Target, a bacterial winged helix-turn-helix transcriptional regulator: MRSTVLMVDEDRLSETFSALANATRRAILVRLAQGAANVNDLAAPFDLTLPAISKHIKVLERAGLVIRGQRAPVPACALDARRLEEVSTWAEQYRPVWEGRFDRMSDYVQQLQARSNEERKP

Starting antibody Fv: VH: QVQLQQSGDDLVKPGASVKLSCKASGYTFTNFYMDWIKQRPGQGLEWIGRIQPKLKYPYYNEIFKGKATLTVDISSSTAYIQLSSLSSEDSAVYFCARSSYSTLKMDYWGQGTSVTVSS VL: DIQMTQSPASLSASVGETVTITCRTSGDVGYRLAWYQQKQGKSPQLLVYNVDELADGVPSRFSGSGSVTQYTLKISSLQPEDFGNYYCQHSRLRSSTFGGGTKVEIK

A model of the two together, with the target as the first chain:
Amino acid sequence: MRSTVLMVDEDRLSETFSALANATRRAILVRLAQGAANVNDLAAPFDLTLPAISKHIKVLERAGLVIRGQRAPVPACALDARRLEEVSTWAEQYRPVWEGRFDRMSDYVQQLQARSNEERKP
Amino acid sequence: QVQLQQSGDDLVKPGASVKLSCKASGYTFTNFYMDWIKQRPGQGLEWIGRIQPKLKYPYYNEIFKGKATLTVDISSSTAYIQLSSLSSEDSAVYFCARSSYSTLKMDYWGQGTSVTVSS
Amino acid sequence: DIQMTQSPASLSASVGETVTITCRTSGDVGYRLAWYQQKQGKSPQLLVYNVDELADGVPSRFSGSGSVTQYTLKISSLQPEDFGNYYCQHSRLRSSTFGGGTKVEIK
């Protein structure tokens, strides 16, 4: 039996994070949030060659962040925000950590003081 | 291979408390939420809440605050729901289901535990 | 506070027909909408999530669609194994709501 079902969401989320770990690709997504654009339209504002911008688009497309139309001669690229919503949802699980930060900071300081006292004991 | 095995059915008296369990296997327990869902006989699905197992942080539907308490035991990969001050309206099947941290989809469900409150 | 109104409450259809179940929401729920099937005496099973993404192993005769406040589940070429109850669900981290359900009966 394969574990493929267990890995689908985790693999997809990892691919999304990998695609976002590049400033140029994040800027491309900002532009696509304003509307669809073809590769030629995307290349000029970023001062990139067409092969360079196309490479970034393929990474984004593989991660599911960009959809390409099938209309020739040059398909338009459009943002698919669903993968971004998945990133946001994943990150939201940590909101209790930083919304309780005063209480946790006080607890952490007390823990550091307790460890310092333990280390001083002979 | 993902499996959520729930504890056996319970018959309880009004005013008592009951604690139901949901043992997970076939995946890393702390990589998913565990959700709890109530279904009264002949009725629809009602979300009770979910717990983030690693932080042990629960979220509750407002109508179940004070009624339900969600906990986990990470070492045994088991989630629990405790229902307090039971009344006839608490008679239902209770499901556990894991949910994805990123999509919140509930892709695997336990078999359900029937709780019957009778005098 | 999102309210979910599911319609119809029940329907009867013959094998081979196409049926549509609607879920209306009190506010924009975006892509956080899912559909579940529950056969009598069984646990619910995920059919569709993110509005239109099929869960693994779900036949392609099931499809989801919709946006903003109106979402649909379509069952094309209804099969005998499709009878049961269907529920839409909107889920946020702190809150989740199921629709009231639709009972599908096969003639």

The site is mostly helical. It runs from target D80 to E99, with R12 and L13 alongside, and mixes charged side chains with nonpolar ones such as W90, P96 and V97. Binder residues are marked HC (heavy chain) or LC (light chain) and numbered sequentially along each chain; unmarked residues belong to the target. Each variant is made from, and compared with, the best design so far, called the parent. All structures and changes in binding are computed predictions, and none has been checked by experiment.

## Variant 1: HC 26 and LC 53

With G to F at HC position 26 and E to K at LC position 53, the modelled interface deteriorates sharply. In the parent, HC G26 has no steady target contact, while LC E53, in CDR-L2, forms salt bridges with R12, R82 and R83. The variant has no reliable pose. A lysine facing this arginine cluster is the likely problem, though losing the flexible glycine may also matter.

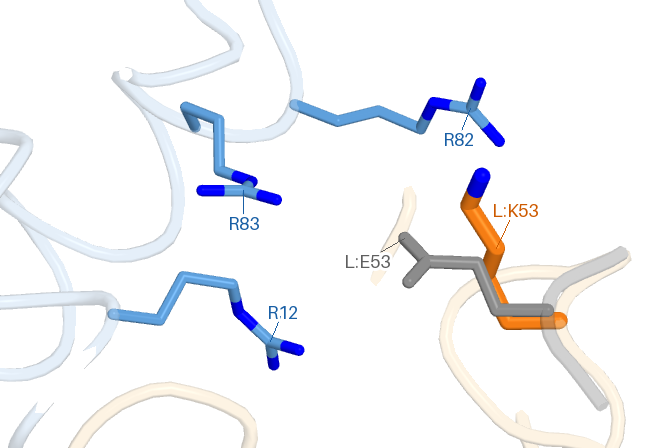
E to K at LC position 53 near R12, R82 and R83, with the old side chain gray, the new one orange and target residues blue. Here and below, any dashes link polar atoms that lie close in one sampled model; the text counts only contacts that most of the models share.

## Variant 2: HC 32 and 52

F to A at HC position 32 and Q to F at HC position 52 make the modelled interface deteriorate badly. HC F32 only grazes E10, but HC Q52, in CDR-H2, hydrogen-bonds to Q93. A phenyl ring cannot make that bond, and alanine may leave CDR-H1 less well supported. Both explanations are tentative, as the variant cannot be placed with confidence.

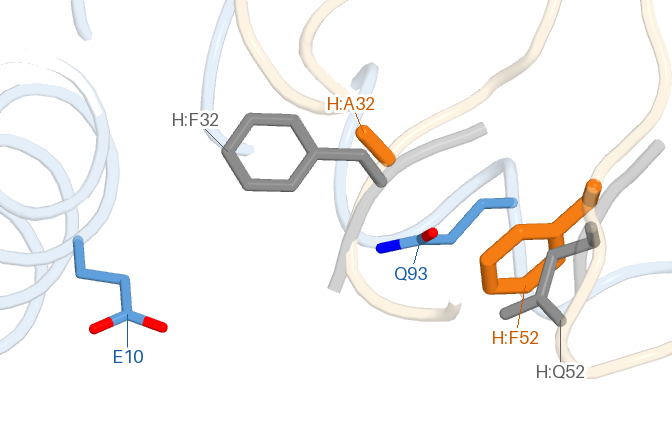
Q to F at HC position 52 and F to A at HC position 32, with E10 and Q93.

## Variant 3: HC 33 and LC 94

After Y to N at HC position 33 and R to H at LC position 94, the modelled interface is about the same. Either residue at HC 33 just brushes Q93. Histidine removes the positive charge that LC R94 holds near R95, but makes no steady contact of its own. The starting design remains the parent.

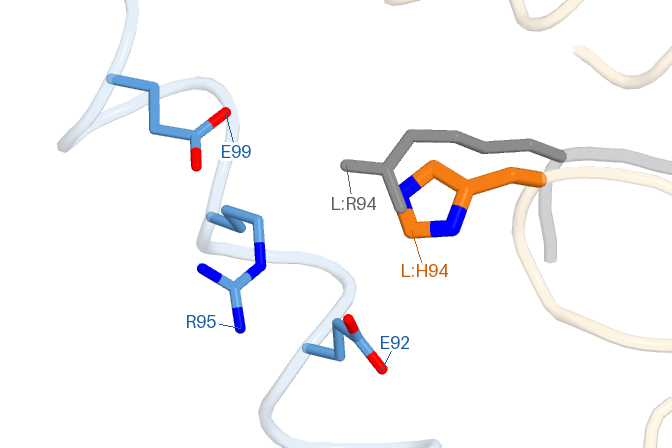
R to H at LC position 94, with E92, R95 and E99.

## Variant 4: HC 57 and 103

This variant carries Y to I at HC position 57 and T to R at HC position 103, and its modelled interface deteriorates. In the parent, HC Y57 rests on P96 and HC T103, in CDR-H3, sits against E86. No dependable pose emerges. Isoleucine lacks the flat ring that stacks well on proline, and arginine may be too long here despite the nearby acid.

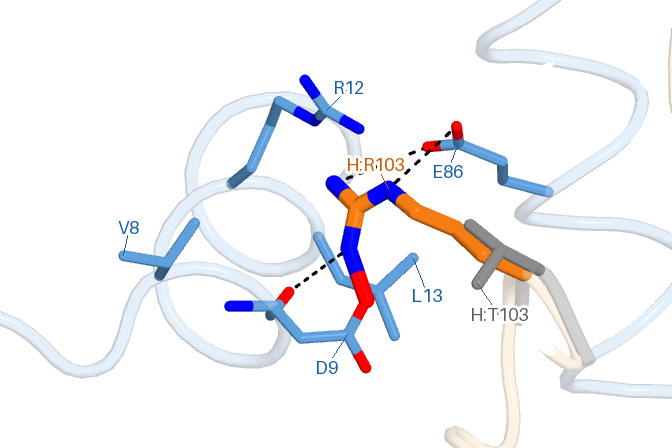
T to R at HC position 103, with V8, D9, R12, L13 and E86.

## Variant 5: HC 55 and 57

L to K at HC position 55 comes with Y to N at HC position 57. The modelled interface deteriorates severely. The parent's HC L55 lightly touches Q93 and V97, beside HC Y57 on P96. The variant's pose is uncertain, but charged and polar side chains are plausibly a poor match for this nonpolar patch.

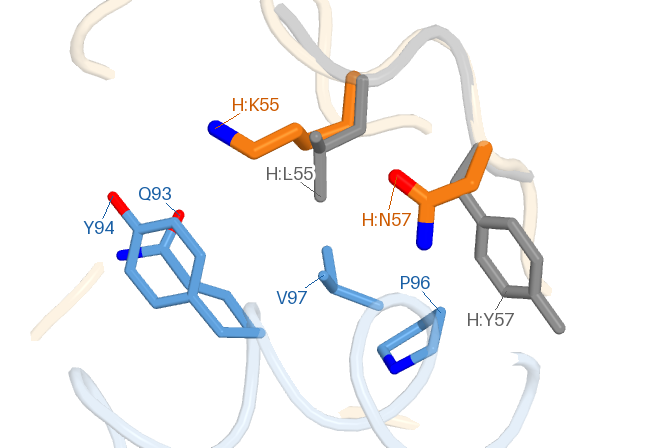
L to K at HC position 55 and Y to N at HC position 57, laid onto the parent's pose near Q93, Y94, P96 and V97.

## Variant 6: HC 101 and LC 32

With Y to F at HC position 101 and R to S at LC position 32, the modelled interface improves. HC Y101 lies against W90 and Q93, and phenylalanine keeps the Q93 contact. LC R32 gives up its salt bridge to E85 and hydrogen bond to T89, while the serine hydrogen-bonds to E85. LC N50 also gains packing against R82. A smaller side chain may let the light chain settle closer, but the two replacements cannot be separated. Both carry forward.

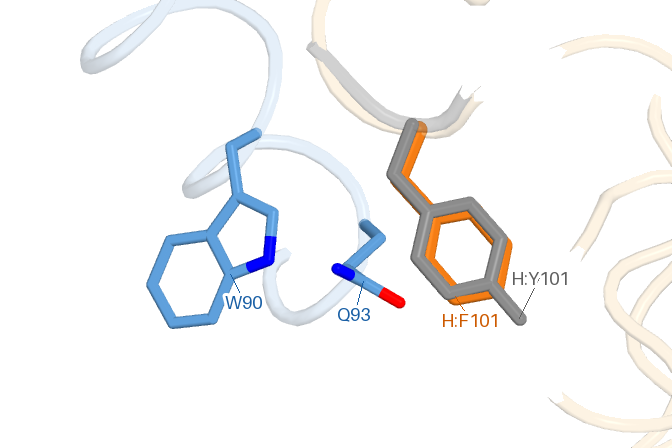
Y to F at HC position 101, with W90 and Q93.

## Variant 7: HC 101 and 104

F to Y at HC position 101, a reversion, and L to P at HC position 104 cause the modelled interface to deteriorate greatly. The parent sets HC F101 against Q93 and HC L104 against T89; the variant finds no convincing pose. Tyrosine is compatible with the starting complex, so suspicion falls on proline, which shortens the side chain and constrains the CDR-H3 backbone.

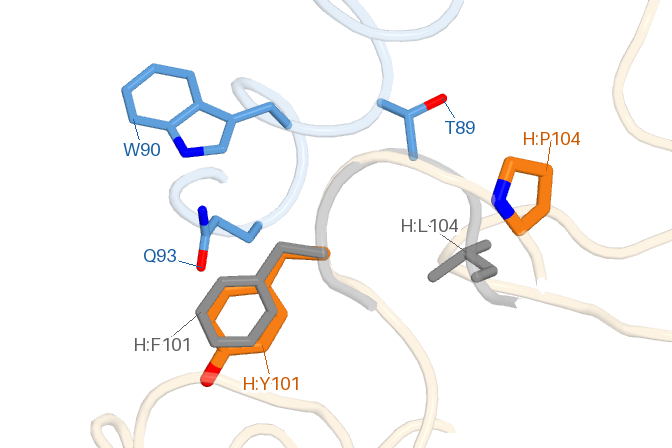
F to Y at HC position 101 and L to P at HC position 104, with T89, W90 and Q93.

## Variant 8: HC 52, 54 and 102

The replacements are Q to N at HC position 52, K to N at HC position 54 and S to T at HC position 102. Together they improve the modelled interface. HC N52 preserves the hydrogen bond to Q93, and HC 54 makes no steady contact before or after. Where HC S102 packs only against E86, threonine also reaches L13 and W90. Its extra methyl group on these nonpolar residues is a plausible source of the gain, though it is not tested alone. This variant becomes the parent.

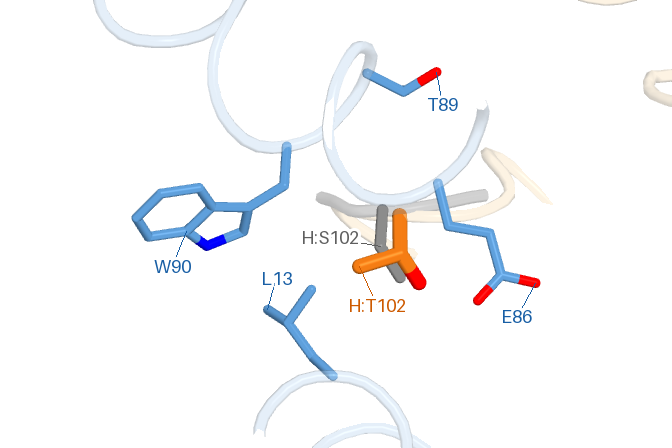
S to T at HC position 102, with L13, E86, T89 and W90.

## Variant 9: HC 100 and LC 30

S to D at HC position 100 plus G to Q at LC position 30 gives a modelled interface that deteriorates steeply. In the parent, HC S100 skims D9 and LC G30 skims E85. With no trustworthy pose, the cause is open: aspartate could repel D9, and glutamine could crowd or reshape CDR-L1.

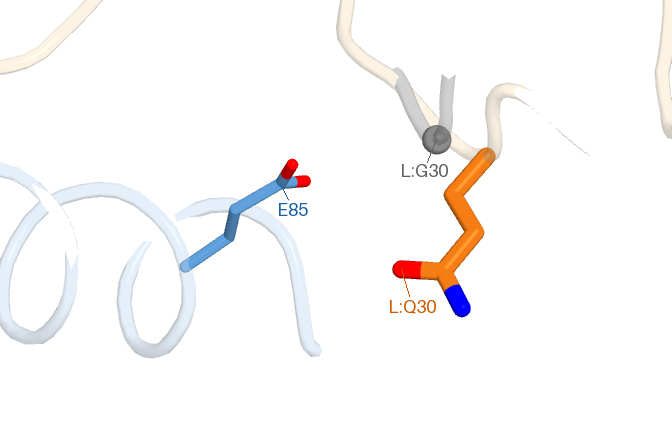
G to Q at LC position 30, with E85.

## Variant 10: HC 57, HC 59 and LC 93

Combining Y to K at HC position 57, Y to D at HC position 59 and L to I at LC position 93 makes the modelled interface deteriorate. HC K57 still lies on P96, but HC D59 loses the tyrosine's light contact with Q93 and P96. LC I93 keeps E92 and adds T89. That extra packing apparently does not offset trading two aromatic rings for charges.

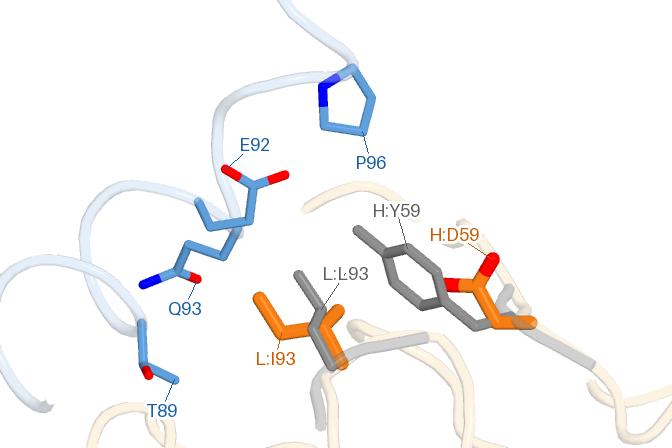
L to I at LC position 93 and Y to D at HC position 59, with T89, E92, Q93 and P96.

## Variant 11: HC 55 and LC 52

With L to W at HC position 55 and D to Q at LC position 52, the modelled interface deteriorates. Tryptophan extends the leucine's packing on V97 to Y94. However, neutral LC Q52 loses the aspartate's salt bridge to R82, and LC N50 and LC E53 lose their contacts with that arginine too. The loosened hold on R82 probably outweighs the added packing.

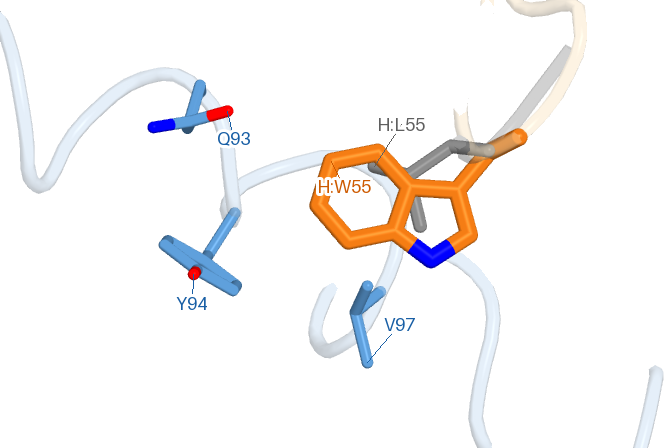
L to W at HC position 55, with Q93, Y94 and V97.

## Variant 12: HC 55, LC 29 and LC 32

L to F at HC position 55, V to I at LC position 29 and S to K at LC position 32 leave the modelled interface essentially unchanged. HC F55 adds Y94 to the V97 contact, while LC I29 loses a faint touch on E85. LC S32 only brushes E85 in this parent, whereas lysine forms a salt bridge with it and both packs against and hydrogen-bonds to T89. The contacts do not explain the lack of gain, and the parent is kept.

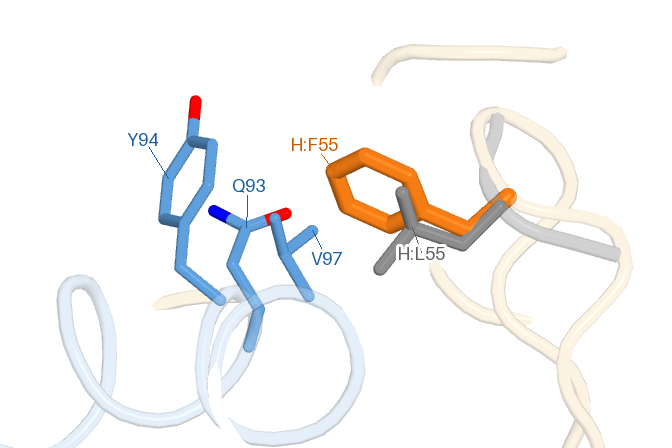
L to F at HC position 55, with Q93, Y94 and V97.

## Variant 13: HC 100 and LC 32

Here S to M at HC position 100 accompanies S to D at LC position 32, and the modelled interface deteriorates by a wide margin. Methionine, like serine, hardly contacts D9. LC D32 puts a negative charge next to E85, a likely source of repulsion. A new salt bridge between LC R94 and E99 does not compensate.

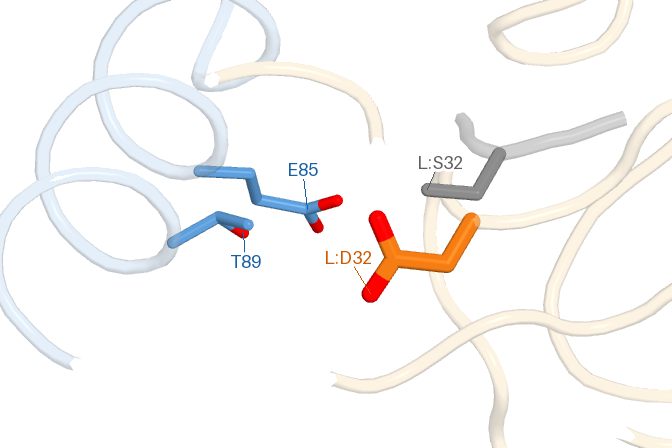
S to D at LC position 32, with E85 and T89.

## Variant 14: HC 103 and LC 31

Given T to R at HC position 103 and Y to R at LC position 31, the modelled interface deteriorates heavily. In the parent, HC T103 meets E86, while LC Y31 lies across A81, R82 and E85, with a backbone hydrogen bond to E85. The variant has no well-defined pose. Arginine at LC 31 would remove a broad ring contact and bring positive charge toward R82. HC R103, shared with variant 4, is also suspect.

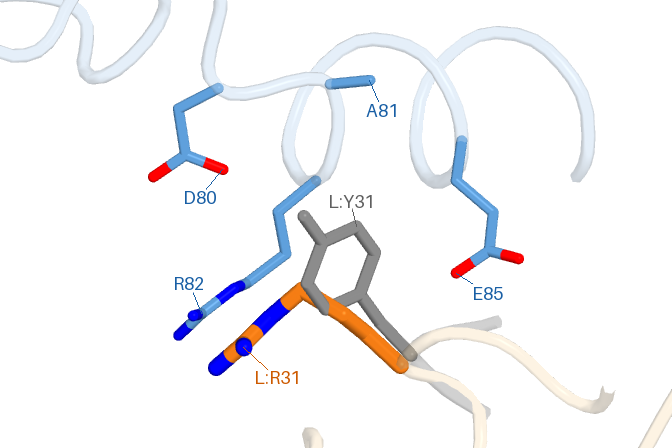
Y to R at LC position 31, laid onto the parent's pose near D80, A81, R82 and E85.

## Variant 15: HC 31 and LC 93

N to S at HC position 31 and L to V at LC position 93 improve the modelled interface. Neither residue at HC 31 contacts the target steadily, and valine packs against E92 in CDR-L3 as leucine does. HC T102 loses its contact with E86. These changes offer no clear reason for the gain. Both replacements pass into the new parent.

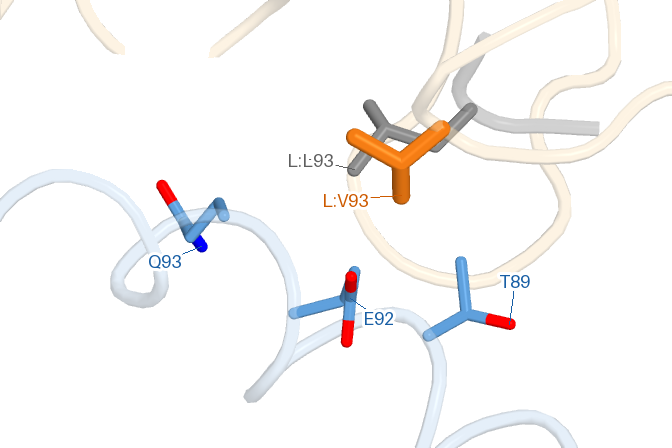
L to V at LC position 93, with T89, E92 and Q93.

## Variant 16: HC 52 and 59

With N to D at HC position 52 and Y to M at HC position 59, the modelled interface deteriorates drastically. HC 52 touches Q93 only lightly in both designs, and methionine loses the tyrosine's glancing contacts with E92, Q93 and P96. LC R94 gains packing on R95, but HC F101 loses its backbone-to-backbone hydrogen bond with W90. This suggests that changes in and beside CDR-H2 can disturb how CDR-H3 sits.

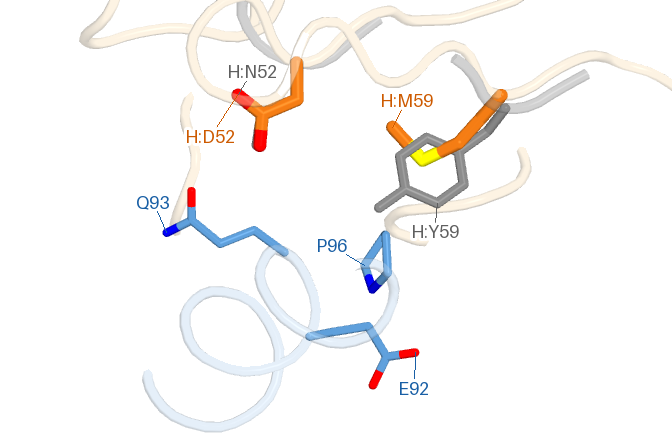
Y to M at HC position 59 and N to D at HC position 52, with E92, Q93 and P96.

## Variant 17: HC 33, 52 and 57

Y to N at HC position 33, N to S at HC position 52 and Y to F at HC position 57 yield a modelled interface that deteriorates. HC 33 still grazes Q93 and HC F57 stays on P96, but HC S52 loses its light contact with Q93. New packing appears for HC F32 on L6, HC F101 on W90 and HC T102 on E86. The contacts leave the decline largely unexplained, though serine may be too short.

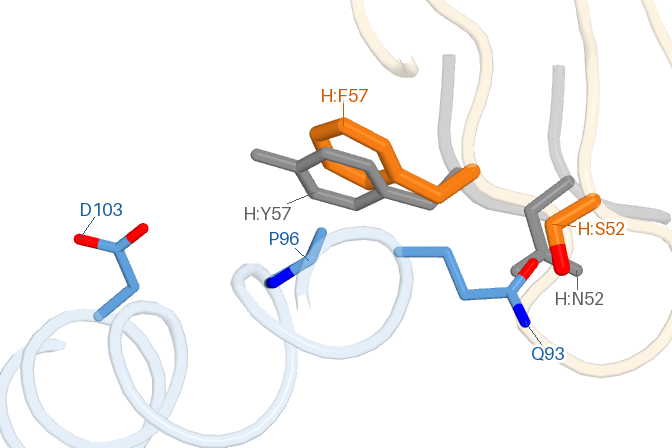
Y to F at HC position 57 and N to S at HC position 52, with Q93, P96 and D103.

## The resulting design

Variant 15 is the best overall: VH: QVQLQQSGDDLVKPGASVKLSCKASGYTFTSFYMDWIKQRPGQGLEWIGRINPNLKYPYYNEIFKGKATLTVDISSSTAYIQLSSLSSEDSAVYFCARSSFTTLKMDYWGQGTSVTVSS VL: DIQMTQSPASLSASVGETVTITCRTSGDVGYSLAWYQQKQGKSPQLLVYNVDELADGVPSRFSGSGSVTQYTLKISSLQPEDFGNYYCQHSRVRSSTFGGGTKVEIK

It carries HC S31, N52, N54, F101 and T102, with LC S32 and V93. Its modelled interface improves greatly on the start, and the pose is predicted with moderate confidence.

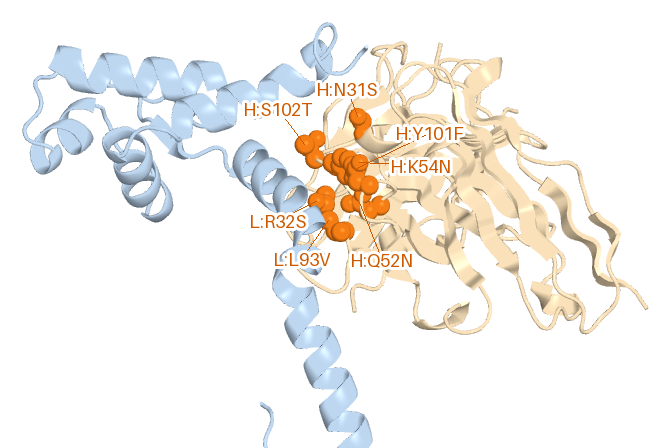
The whole final complex, with the target pale blue, the binder pale orange and side chains that differ from the start as orange spheres.

## What the predictions favor

Replacements are always made in groups, so these preferences are inferences. The predictions favor acids at LC 52 and 53, facing R82 and the neighboring R12 and R83, with LC N50 hydrogen-bonding to E86. LC Y31 supplies a ring across A81, R82 and E85. Serine suits LC 32 beside E85, and lysine appears tolerated. In CDR-L3, LC V93 packs against E92, and LC R94 pairs with E92 and E99.

In CDR-H3, the favored side chains are uncharged: HC F101 against Q93 with its backbone bonded to W90, HC T102 on L13 and W90, HC T103 on E86 and HC L104 on T89. Nearby, the predictions favor an amide at HC 52 by Q93, a nonpolar residue at HC 55 on V97, and tyrosines at HC 57 and 59 by P96.

They argue against removing the CDR-L2 acids, placing aspartate at LC 32, HC 52 or HC 100, putting arginine at LC 31 or HC 103, adding charge over P96 and V97, and introducing proline at HC 104. Extra contacts alone do not ensure stronger predicted binding: the variants that improve mostly make small, conservative changes that preserve the existing fit.